User: The target is UPF0102 protein HMPREF0043_01988, from Actinomycetaceae.

Target sequence: MSFTVPALSVDAGARELGEWGEEVAARLLTAHGYAVLARNWRCRHGELDIVASAPAASTVVGVEVKTRRKGGRVGAIEAVSPEKAARLRRLLAAWADEHDARCDRLRVDLLAITVDDAGECLVEHVEGLS

Starting antibody Fv, with VH and VL each numbered sequentially: VH: QVQLTESGPGLVAPSQSLSITCTVSGFSLTKRSLHWVRQPPGKGLEWLVVIHKDGVTSYNSALKSRLSISKDNSKSQVFLKMNSLQTDDTAMYYCARNRLMRYWGQGTTLTVSS VL: DIELTQSPATLSVTPGDSVSLSCRASQSFERIPHWYQQKSHESPRLLIKYDDELESGIPSRFSGSGSGTDFTLSINSVETEDFGMYFCQQRYGQPRTFGGGTKLEIK

Backbone model:
């Protein structure tokens, strides 16, 4: 996988790390043929990190981005609970209706990003949270 | 401010073709989809077809062989054509905006009768 | 192939009664369908969107619920303005299927 990773300060706090992770996620999705349609979309029921059209036919995807530093707890699996997955699906439906999206399918994904002190990152893309 | 208005022939003989128009205002057909839905007298709603902002179309599979939809973005008009009309095509024909159908026209009645 | 079955076909009630209208899907859906009201000689009017969110201007006596294949529109203390037809609509996939409707009429 080839794309340019933005710089991240060794001292970046949680907010900066999250913002960096979302930029990495957007670039990664674009490199894989997704078209990013929205970032940090908000409504009264919550927020979607990224909305993108998948390269495969007629699918709009809401992407939750989770970023962590290497050497943290291995339990990053907690990233998306069933309750949160359901909420993200509701938010994606609201986005699709508000923007009159042309799609046959809506899907919610997780992009989990782990970065080390040298700036090297591992990205795991989990398609279709249920 | 969003308005949709259907217009059509009213009465058509069996075996002929329907041509009806939805004229819209308060939004652009380059940014919103337009749907056709019909309702036979005393019966429920039947979704027919959508034309999307980019011109892509999807049809009710039961009626696909008889339906076509097109639009003219500059005139703010969407056109529905249905061939081989029969008496059970008698219905109120509505246009509605978006996948979330908040805005509907008032409908135009089509009667198919000899 | 997705069918929505609404029941009952007709429901006769007195103003002030509380009622529930059923919409059953032939396949499981994760989301509550959209609900529409249609009064005599009028176009359909959106009542409930997304999960169970009321459209702006819809009275709080209306609510939607359900999961899987079974969904309900509830009206707490029916008012005379509520009589008419009620339709559920499948909001994912294609085609965009409507249920056959429930007529709410005065007893």
């Amino acid at each position: 996988m080839s794309f340019t990773v933005p710089a991240l300060s060794v001292d970046a706090g949680a907010r900066e790390l999250g913002e960096w992770g979302e930029e990495v996620a957007a670039r990664l999705l674009t490199a894989h043929g997704y078209a990013v349609l929205a970032r940090n979309w908000r409504c009264r029921h919550g927020e979607l990190d990224i909305v993108a059209s998948a390269p495969a036919a007629s699918t709009v995807v809401g992407v939750e981005v989770k970023t962590r530093r290497k050497g943290g707890r291995v339990g990053a699996i907690e990233a998306v609970s069933p309750e949160k997955a359901a909420r993200l699906r509701r938010l994606l439906a609201a986005w699709a209706d508000e923007h009159d999206a042309r799609c046959d399918r809506l899907r919610v994904d997780l992009l989990a990003i782990t970065v080390d002190d040298a700036g090297e990152c591992l990205v795991e893309h989990v398609e279709g949270l249920s | 401010q969003v308005q949709l208005t259907e217009s059509g022939p009213g009465l058509v003989a069996p075996s002929q073709s329907l041509s009806i128009t939805c004229t819209v205002s308060g939004f652009s057909l380059t940014k919103r989809s337009l749907h056709w839905v019909r309702q036979p007298p005393g019966k429920g709603l039947e979704w027919l077809v959508v034309i999307h902002k980019d011109g892509v179309t999807s049809y009710n599979s039961a009626l696909k062989s008889r339906l076509s939809i097109s639009k003219d973005n500059s005139k703010s008009q969407v056109f529905l054509k249905m061939n081989s009309l029969q008496t059970d095509d008698t219905a109120m024909y509505y246009c509605a905006r978006n996948r979330l159908m908040r805005y509907w026209g008032q409908g135009t009645t089509l009667t198919v009768s000899s | 192939d997705i069918e929505l079955t609404q029941s009952p076909a007709t429901l006769s009630v007195t103003p002030g009664d509380s009622v529930s209208l059923s919409c059953r899907a032939s396949q499981s859906f994760e989301r509550i369908p959209h609900w529409y009201q249609q009064k005599s000689h009028e176009s359909p009017r959106l009542l409930i969107k997304y999960d169970d969110e009321l459209e702006s201007g819809i009275p709080s006596r209306f609510s939607g619920s359900g999961s899987g294949t079974d969904f309900t529109l509830s009206i707490n203390s029916v008012e005379t303005e509520d009589f008419g037809m009620y339709f559920c609509q499948q909001r994912y996939g294609q085609p965009r299927t409507f249920g056959g409707g429930t007529k709410l009429e005065i007893k």

Reply: All structures and binding effects here are computed predictions, not measurements.

User: Is binding preserved with H to W at position 52 of VH?

Reply: Preserved and improved, by prediction. In CDR-H2, the histidine touches only target R102, whereas tryptophan lies against D100, A101 and R102. Its larger ring probably covers this loop better. VL H34 also gains a hydrogen bond to target D97. This mutant becomes the incumbent, the best design so far.

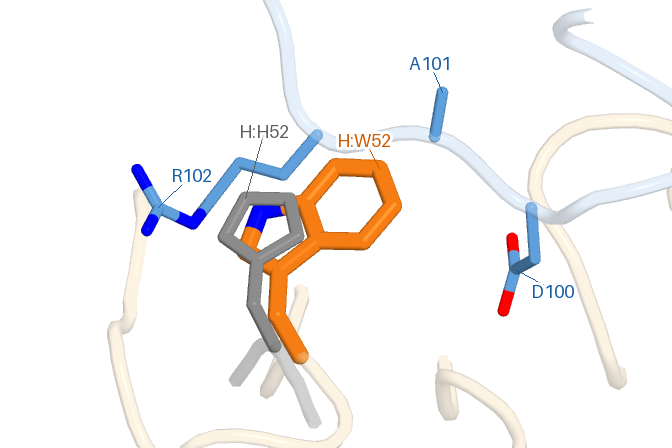
VH H to W at position 52 beside target D100, A101 and R102, with the old side chain gray, the new one orange and target residues blue. Here and below, any dashes link polar atoms that lie close in one sampled model; some don't hold up in repeat predictions, and the text doesn't count them.

User: What's the verdict on V to G at position 56 of VH, with E to H at position 30 of VL?

Reply: Neutral: predicted binding is about the same. Glycine in CDR-H2 gives up most of valine's contact with target R102, while histidine in CDR-L1 rests on target R89, as glutamate does. VL I32 picks up target R90, but VH W52 loses D100. Neither mutation is kept.

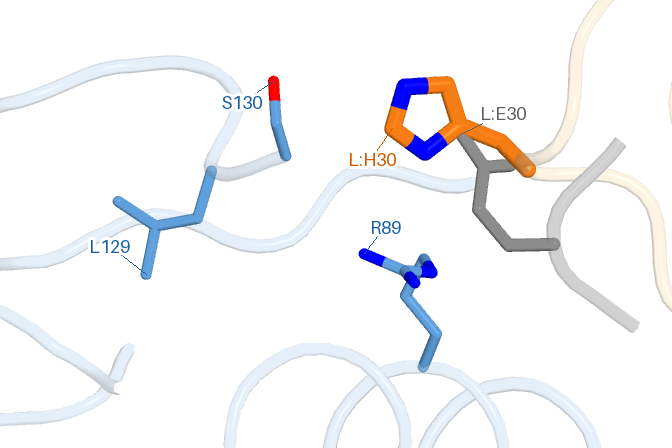
VL E to H at position 30, with target R89, L129 and S130.

User: Where does N to S at position 98 of VH, with G to R at position 93 of VL, stand against the incumbent?

Reply: Ahead in predicted binding, so both carry forward. The mutated residues' own contacts don't explain it: serine in CDR-H3 only grazes target D100, which asparagine packs against, and arginine in CDR-L3 loses glycine's backbone hydrogen bond to target D104. Elsewhere, VL Y50 gains contact with target A93 and a hydrogen bond to D97, while VL H34 loses its own. The benefit may be indirect, and neither mutation can be singled out.

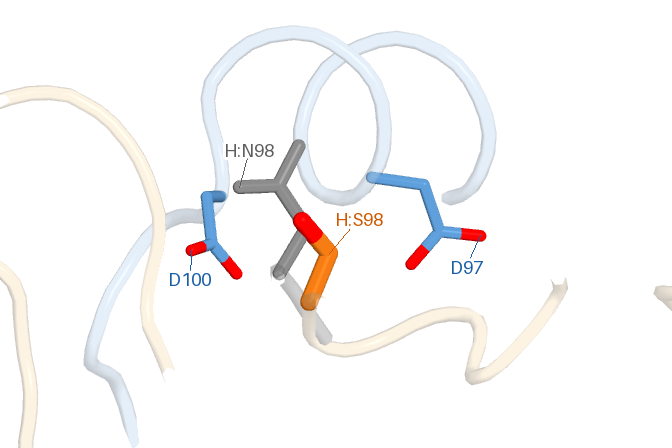
VH N to S at position 98, with target D97 and D100.

User: Does binding hold up with E to F at position 30 and Y to D at position 92, both in VL?

Reply: It holds and is predicted to improve. Glutamate 30 has no stable contact in the incumbent, but phenylalanine packs against target R89, L92, L106 and V108, and its backbone hydrogen-bonds to R89. In CDR-L3, tyrosine brushes target D104, and aspartate brushes D104, R105 and L106. An aromatic ring on a largely hydrophobic patch is a plausible explanation, though the mutations aren't tested apart. Both join the incumbent.

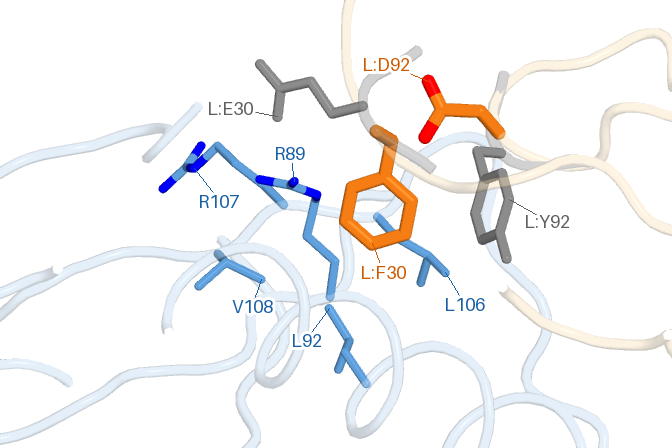
VL E to F at position 30 and Y to D at position 92, with the old binder overlaid on the new pose, beside target R89, L92, L106, R107 and V108.

User: What's the verdict on I to N at position 32 of VL?

Reply: Neutral, with computed binding essentially unchanged. Neither side chain holds a lasting target contact at this CDR-L1 position, which may be why a polar replacement is tolerated. VL Q94 loses its packing on target D104. Isoleucine stays.

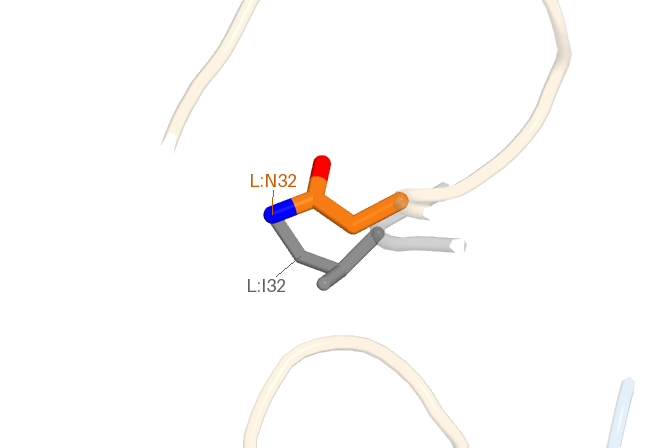
VL I to N at position 32, with no target residue near enough to draw.

User: How does R to Y at position 32 with L to K at position 100, both in VH, compare with the incumbent?

Reply: Far behind in predicted binding. In CDR-H1, arginine hydrogen-bonds to the backbone of target E98 and packs on D100; tyrosine only skims D100. In CDR-H3, lysine touches target D97 as leucine does, but neighbouring VH R99 loses its salt bridge to D97, its backbone bond to D100 and its contact with A96. That loosened hold on the acidic helix end probably matters, whichever mutation causes it. Both are dropped.

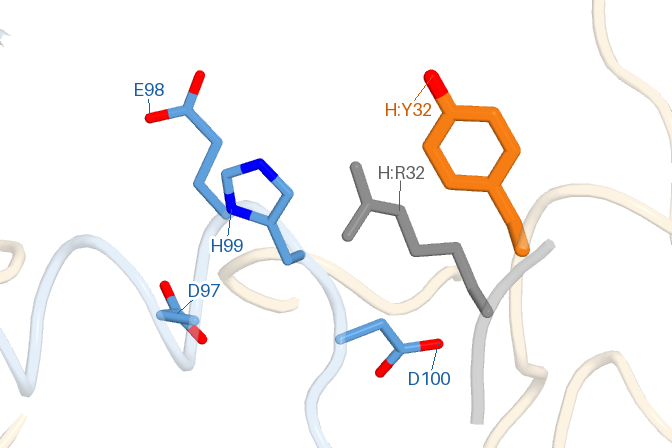
VH R to Y at position 32, with target D97, E98, H99 and D100.

User: Is binding preserved with V to A at position 56 of VH and Q to L at position 94 of VL?

Reply: Yes, essentially preserved in the model. Alanine still reaches target R102. Leucine in CDR-L3 keeps glutamine's packing on target D104 and adds a backbone-to-backbone hydrogen bond. VL R93 gains target R105, but VH R32 loses its bond to E98, and contacts with target D100 and H45 slip. Gains and losses may cancel, and the incumbent stands.

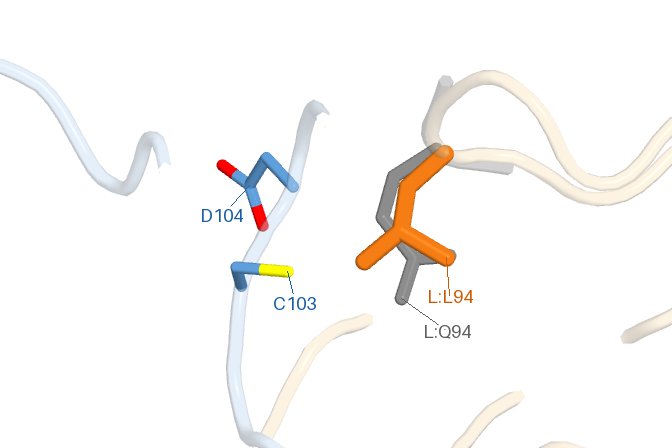
VL Q to L at position 94, with target C103 and D104.

User: And the verdict on V to A at position 56 of VH alone?

Reply: Neutral: expected binding is much the same. Alanine packs against target R102 as valine does, so the extra methyl groups seem to add little. Valine remains.

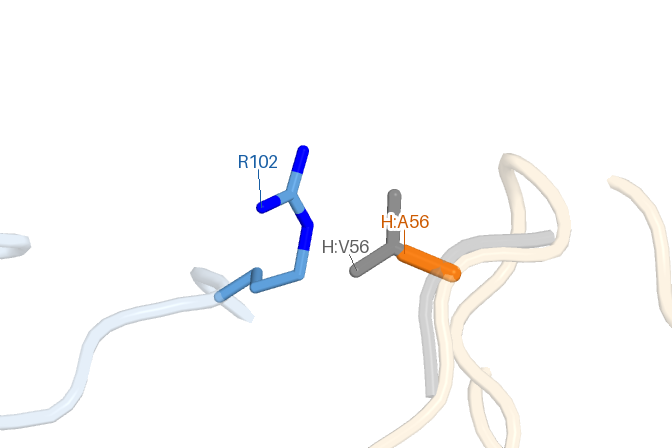
VH V to A at position 56, with target R102.

User: Where does S to Y at position 33 of VH, with E to Q at position 53 of VL, stand?

Reply: Far behind the incumbent by prediction, and with no reliable pose, so the new contacts are unknown. In the incumbent, the CDR-H1 serine hydrogen-bonds to target D100 through both backbone and side chain, and the CDR-L2 glutamate bonds to and packs on target H45. Tyrosine may be too bulky for serine's place, and glutamine removes a charge, but either explanation is conjecture. Neither mutation is kept.

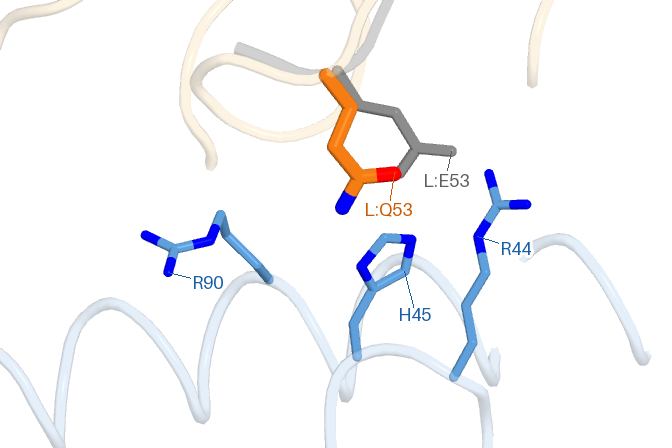
VL E to Q at position 53, with target R44, H45 and R90.

User: Does binding survive R to G at position 31 and E to M at position 55, both in VL?

Reply: Yes, it is predicted to stay about level. These positions, in CDR-L1 and CDR-L2, make no consistent target contact before or after, so removing their charges appears to cost little. The incumbent is unchanged.

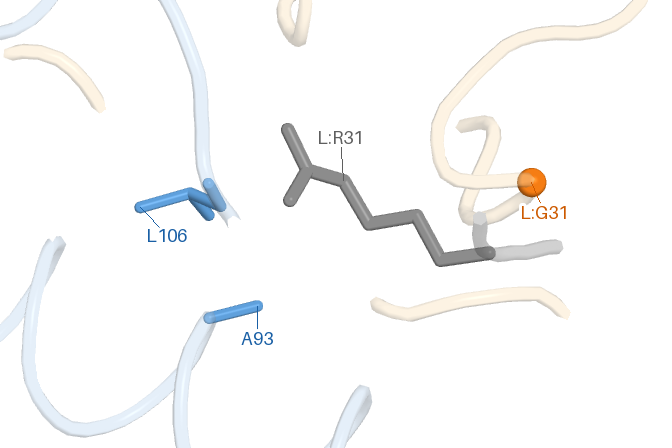
VL R to G at position 31, with target A93 and L106.

User: What's the verdict on R to G at position 31 of VL by itself?

Reply: Neutral in predicted binding. Neither residue engages the target steadily, though VL E53 loses its packing on target H45. The arginine looks dispensable in this design, but removing it offers no advantage, so it stays.

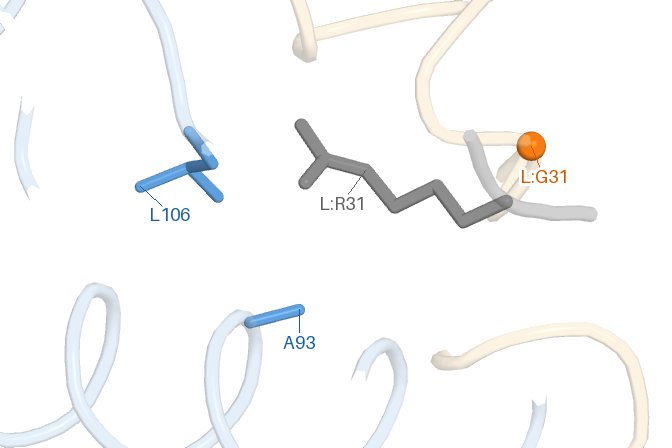
VL R to G at position 31 as a single mutation, with target A93 and L106.

User: Where does R to D at position 32 with R to H at position 99, both in VH, fall relative to the incumbent?

Reply: Far behind, as modelled. Aspartate gives up arginine's bond to the target E98 backbone and puts a negative charge near D100. VH R99 spans target A96, D97, D100 and A101, with a salt bridge to D97 and hydrogen bonds to D100 and A101; histidine only grazes D97 and D100. Losing two positive charges and adding a negative one probably suits this acidic patch poorly. Both mutations are dropped.

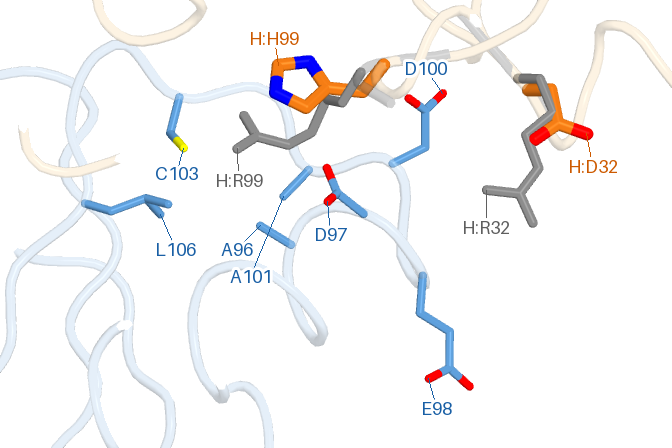
VH R to H at position 99 and R to D at position 32, with target residues including D97, E98 and D100.

User: Is binding preserved with R to G at position 31 and Q to L at position 94, both in VL?

Reply: Yes, essentially, by prediction. Position 31 has no firm contact either way. Leucine again keeps the packing on target D104 and adds a backbone bond, while VH R32 loses target E98 and D100, and VL E53 loses its packing on H45. Those VH R32 contacts therefore seem less than essential. The incumbent stays.

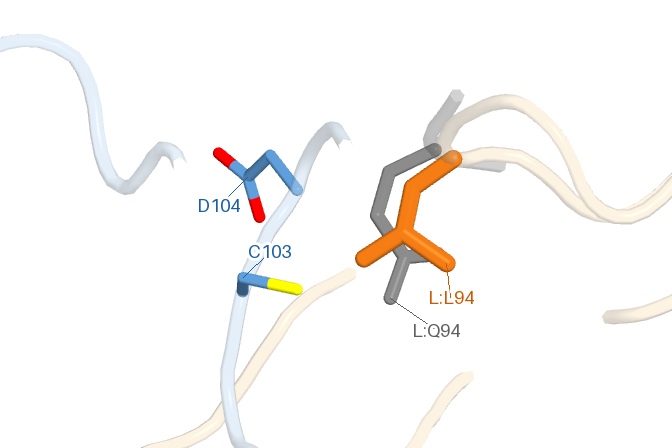
VL Q to L at position 94, beside target C103 and D104.

User: What's the verdict on W to N at position 52 of VH, with R to N at position 91 of VL?

Reply: Unfavourable, with weaker predicted binding. VH N52 touches only target R102, giving up tryptophan's coverage of D100 and A101. In CDR-L3, arginine's salt bridge to target D97 becomes a hydrogen bond, and VL H34 adds another. Both less packing and a lost charge pair could contribute. Neither mutation is kept.

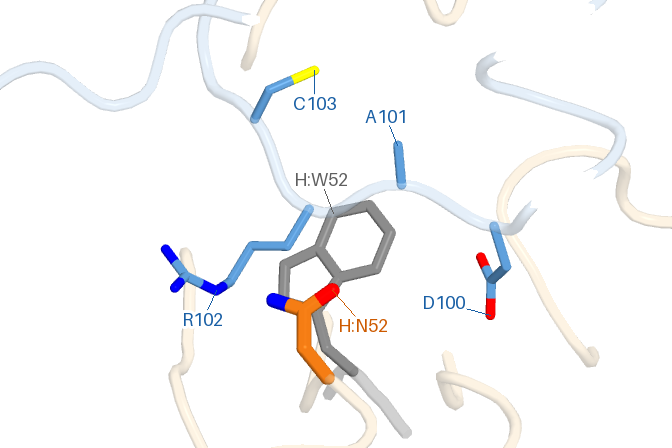
VH W to N at position 52, with target D100, A101, R102 and C103.

User: Where does P to L at position 33 of VL stand against the incumbent?

Reply: Ahead in computed binding, and it becomes the incumbent. Neither residue makes a steady target contact from this CDR-L1 position. However, VL D92 now packs on target L106 and forms a backbone-to-backbone hydrogen bond with it, while VH R32 loses its packing on D100. Replacing the rigid proline may let neighbouring CDR-L3 settle against the target's strand.

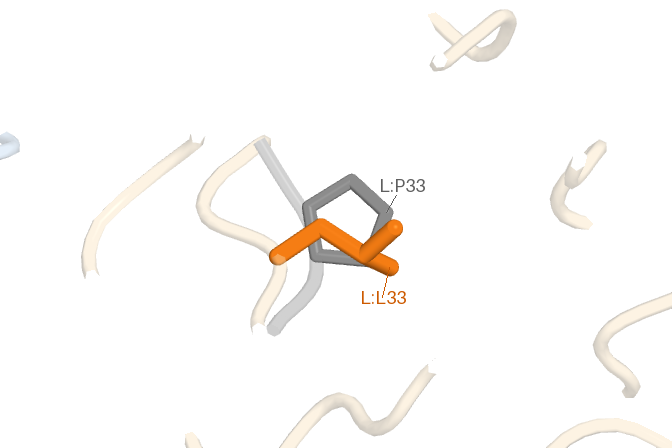
VL P to L at position 33, with no target residue near enough to draw.

User: Is binding preserved with R to F at position 99 of VH?

Reply: No, it's predicted to be reduced. Arginine's salt bridge to target D97, backbone bond to D100 and packing on A96 give way to glancing contact with the two aspartates. VL D92 also loses target L106. VH R32 and K53 gain bonds to the target backbone, apparently too little to compensate. As with histidine, a ring seems a poor substitute for a long, positive side chain. Arginine stays.

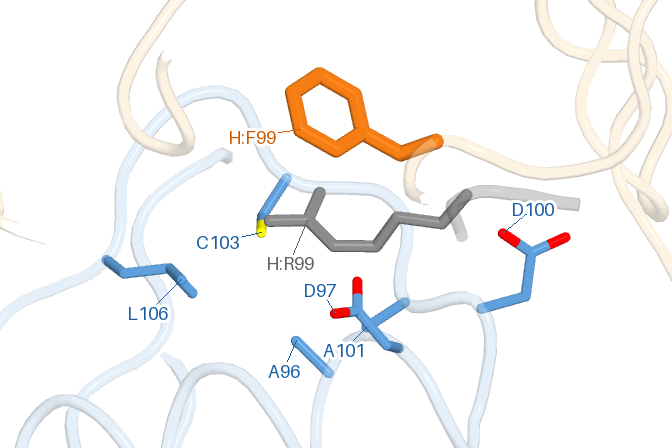
VH R to F at position 99, with target residues including A96, D97, D100 and A101.

User: Which design is best overall, and what does this target want from a binder?

Reply: The best carries VH W52 and S98 with VL F30, L33, D92 and R93. It is predicted to bind far better than the start, with a confidently modelled interface.

Its sequence: VH: QVQLTESGPGLVAPSQSLSITCTVSGFSLTKRSLHWVRQPPGKGLEWLVVIWKDGVTSYNSALKSRLSISKDNSKSQVFLKMNSLQTDDTAMYYCARSRLMRYWGQGTTLTVSS VL: DIELTQSPATLSVTPGDSVSLSCRASQSFFRILHWYQQKSHESPRLLIKYDDELESGIPSRFSGSGSGTDFTLSINSVETEDFGMYFCQQRDRQPRTFGGGTKLEIK

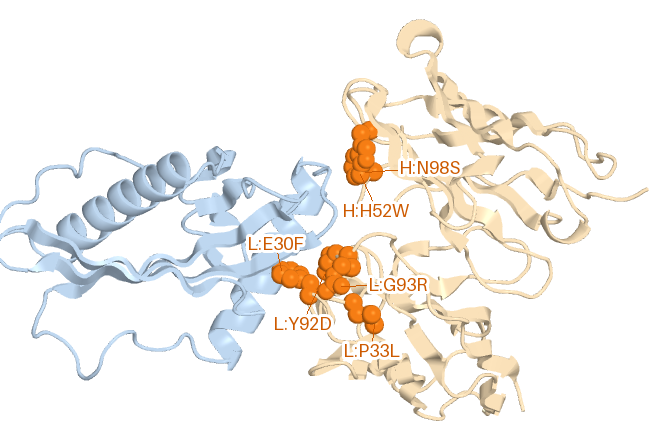
The whole final complex, with the target pale blue, the binder pale orange and side chains that differ from the start as orange spheres.

The predictions favour positive charge and hydrogen bonding at the target's acidic helix end. VH R99 and VL R91 pair with D97, VL Y50 hydrogen-bonds to it, and the small VH S33 holds D100. On either side they favour large aromatics: VH W52 over the target's D100 to R102 loop, and VL F30 on L92, L106 and V108, although F30 is only tested with D92.

In the final model, acidic side chains meet target arginines, VH D54 at R102 and VL D51 and D52 at R90, though no mutant probes them. Leucine is favoured over proline at VL 33, perhaps by helping CDR-L3 make backbone contact with the target's strand. VH 56 and VL 31, 32, 55 and 94 tolerate the changes tried, all before VL L33 is introduced.

The predictions argue most directly against replacing VH R99 with a ring. On evidence from double mutants, they also discourage tyrosine or aspartate at VH 32, lysine at VH 100, bulk at VH 33, a smaller residue at VH 52, and removing the charge at VL 53 or 91.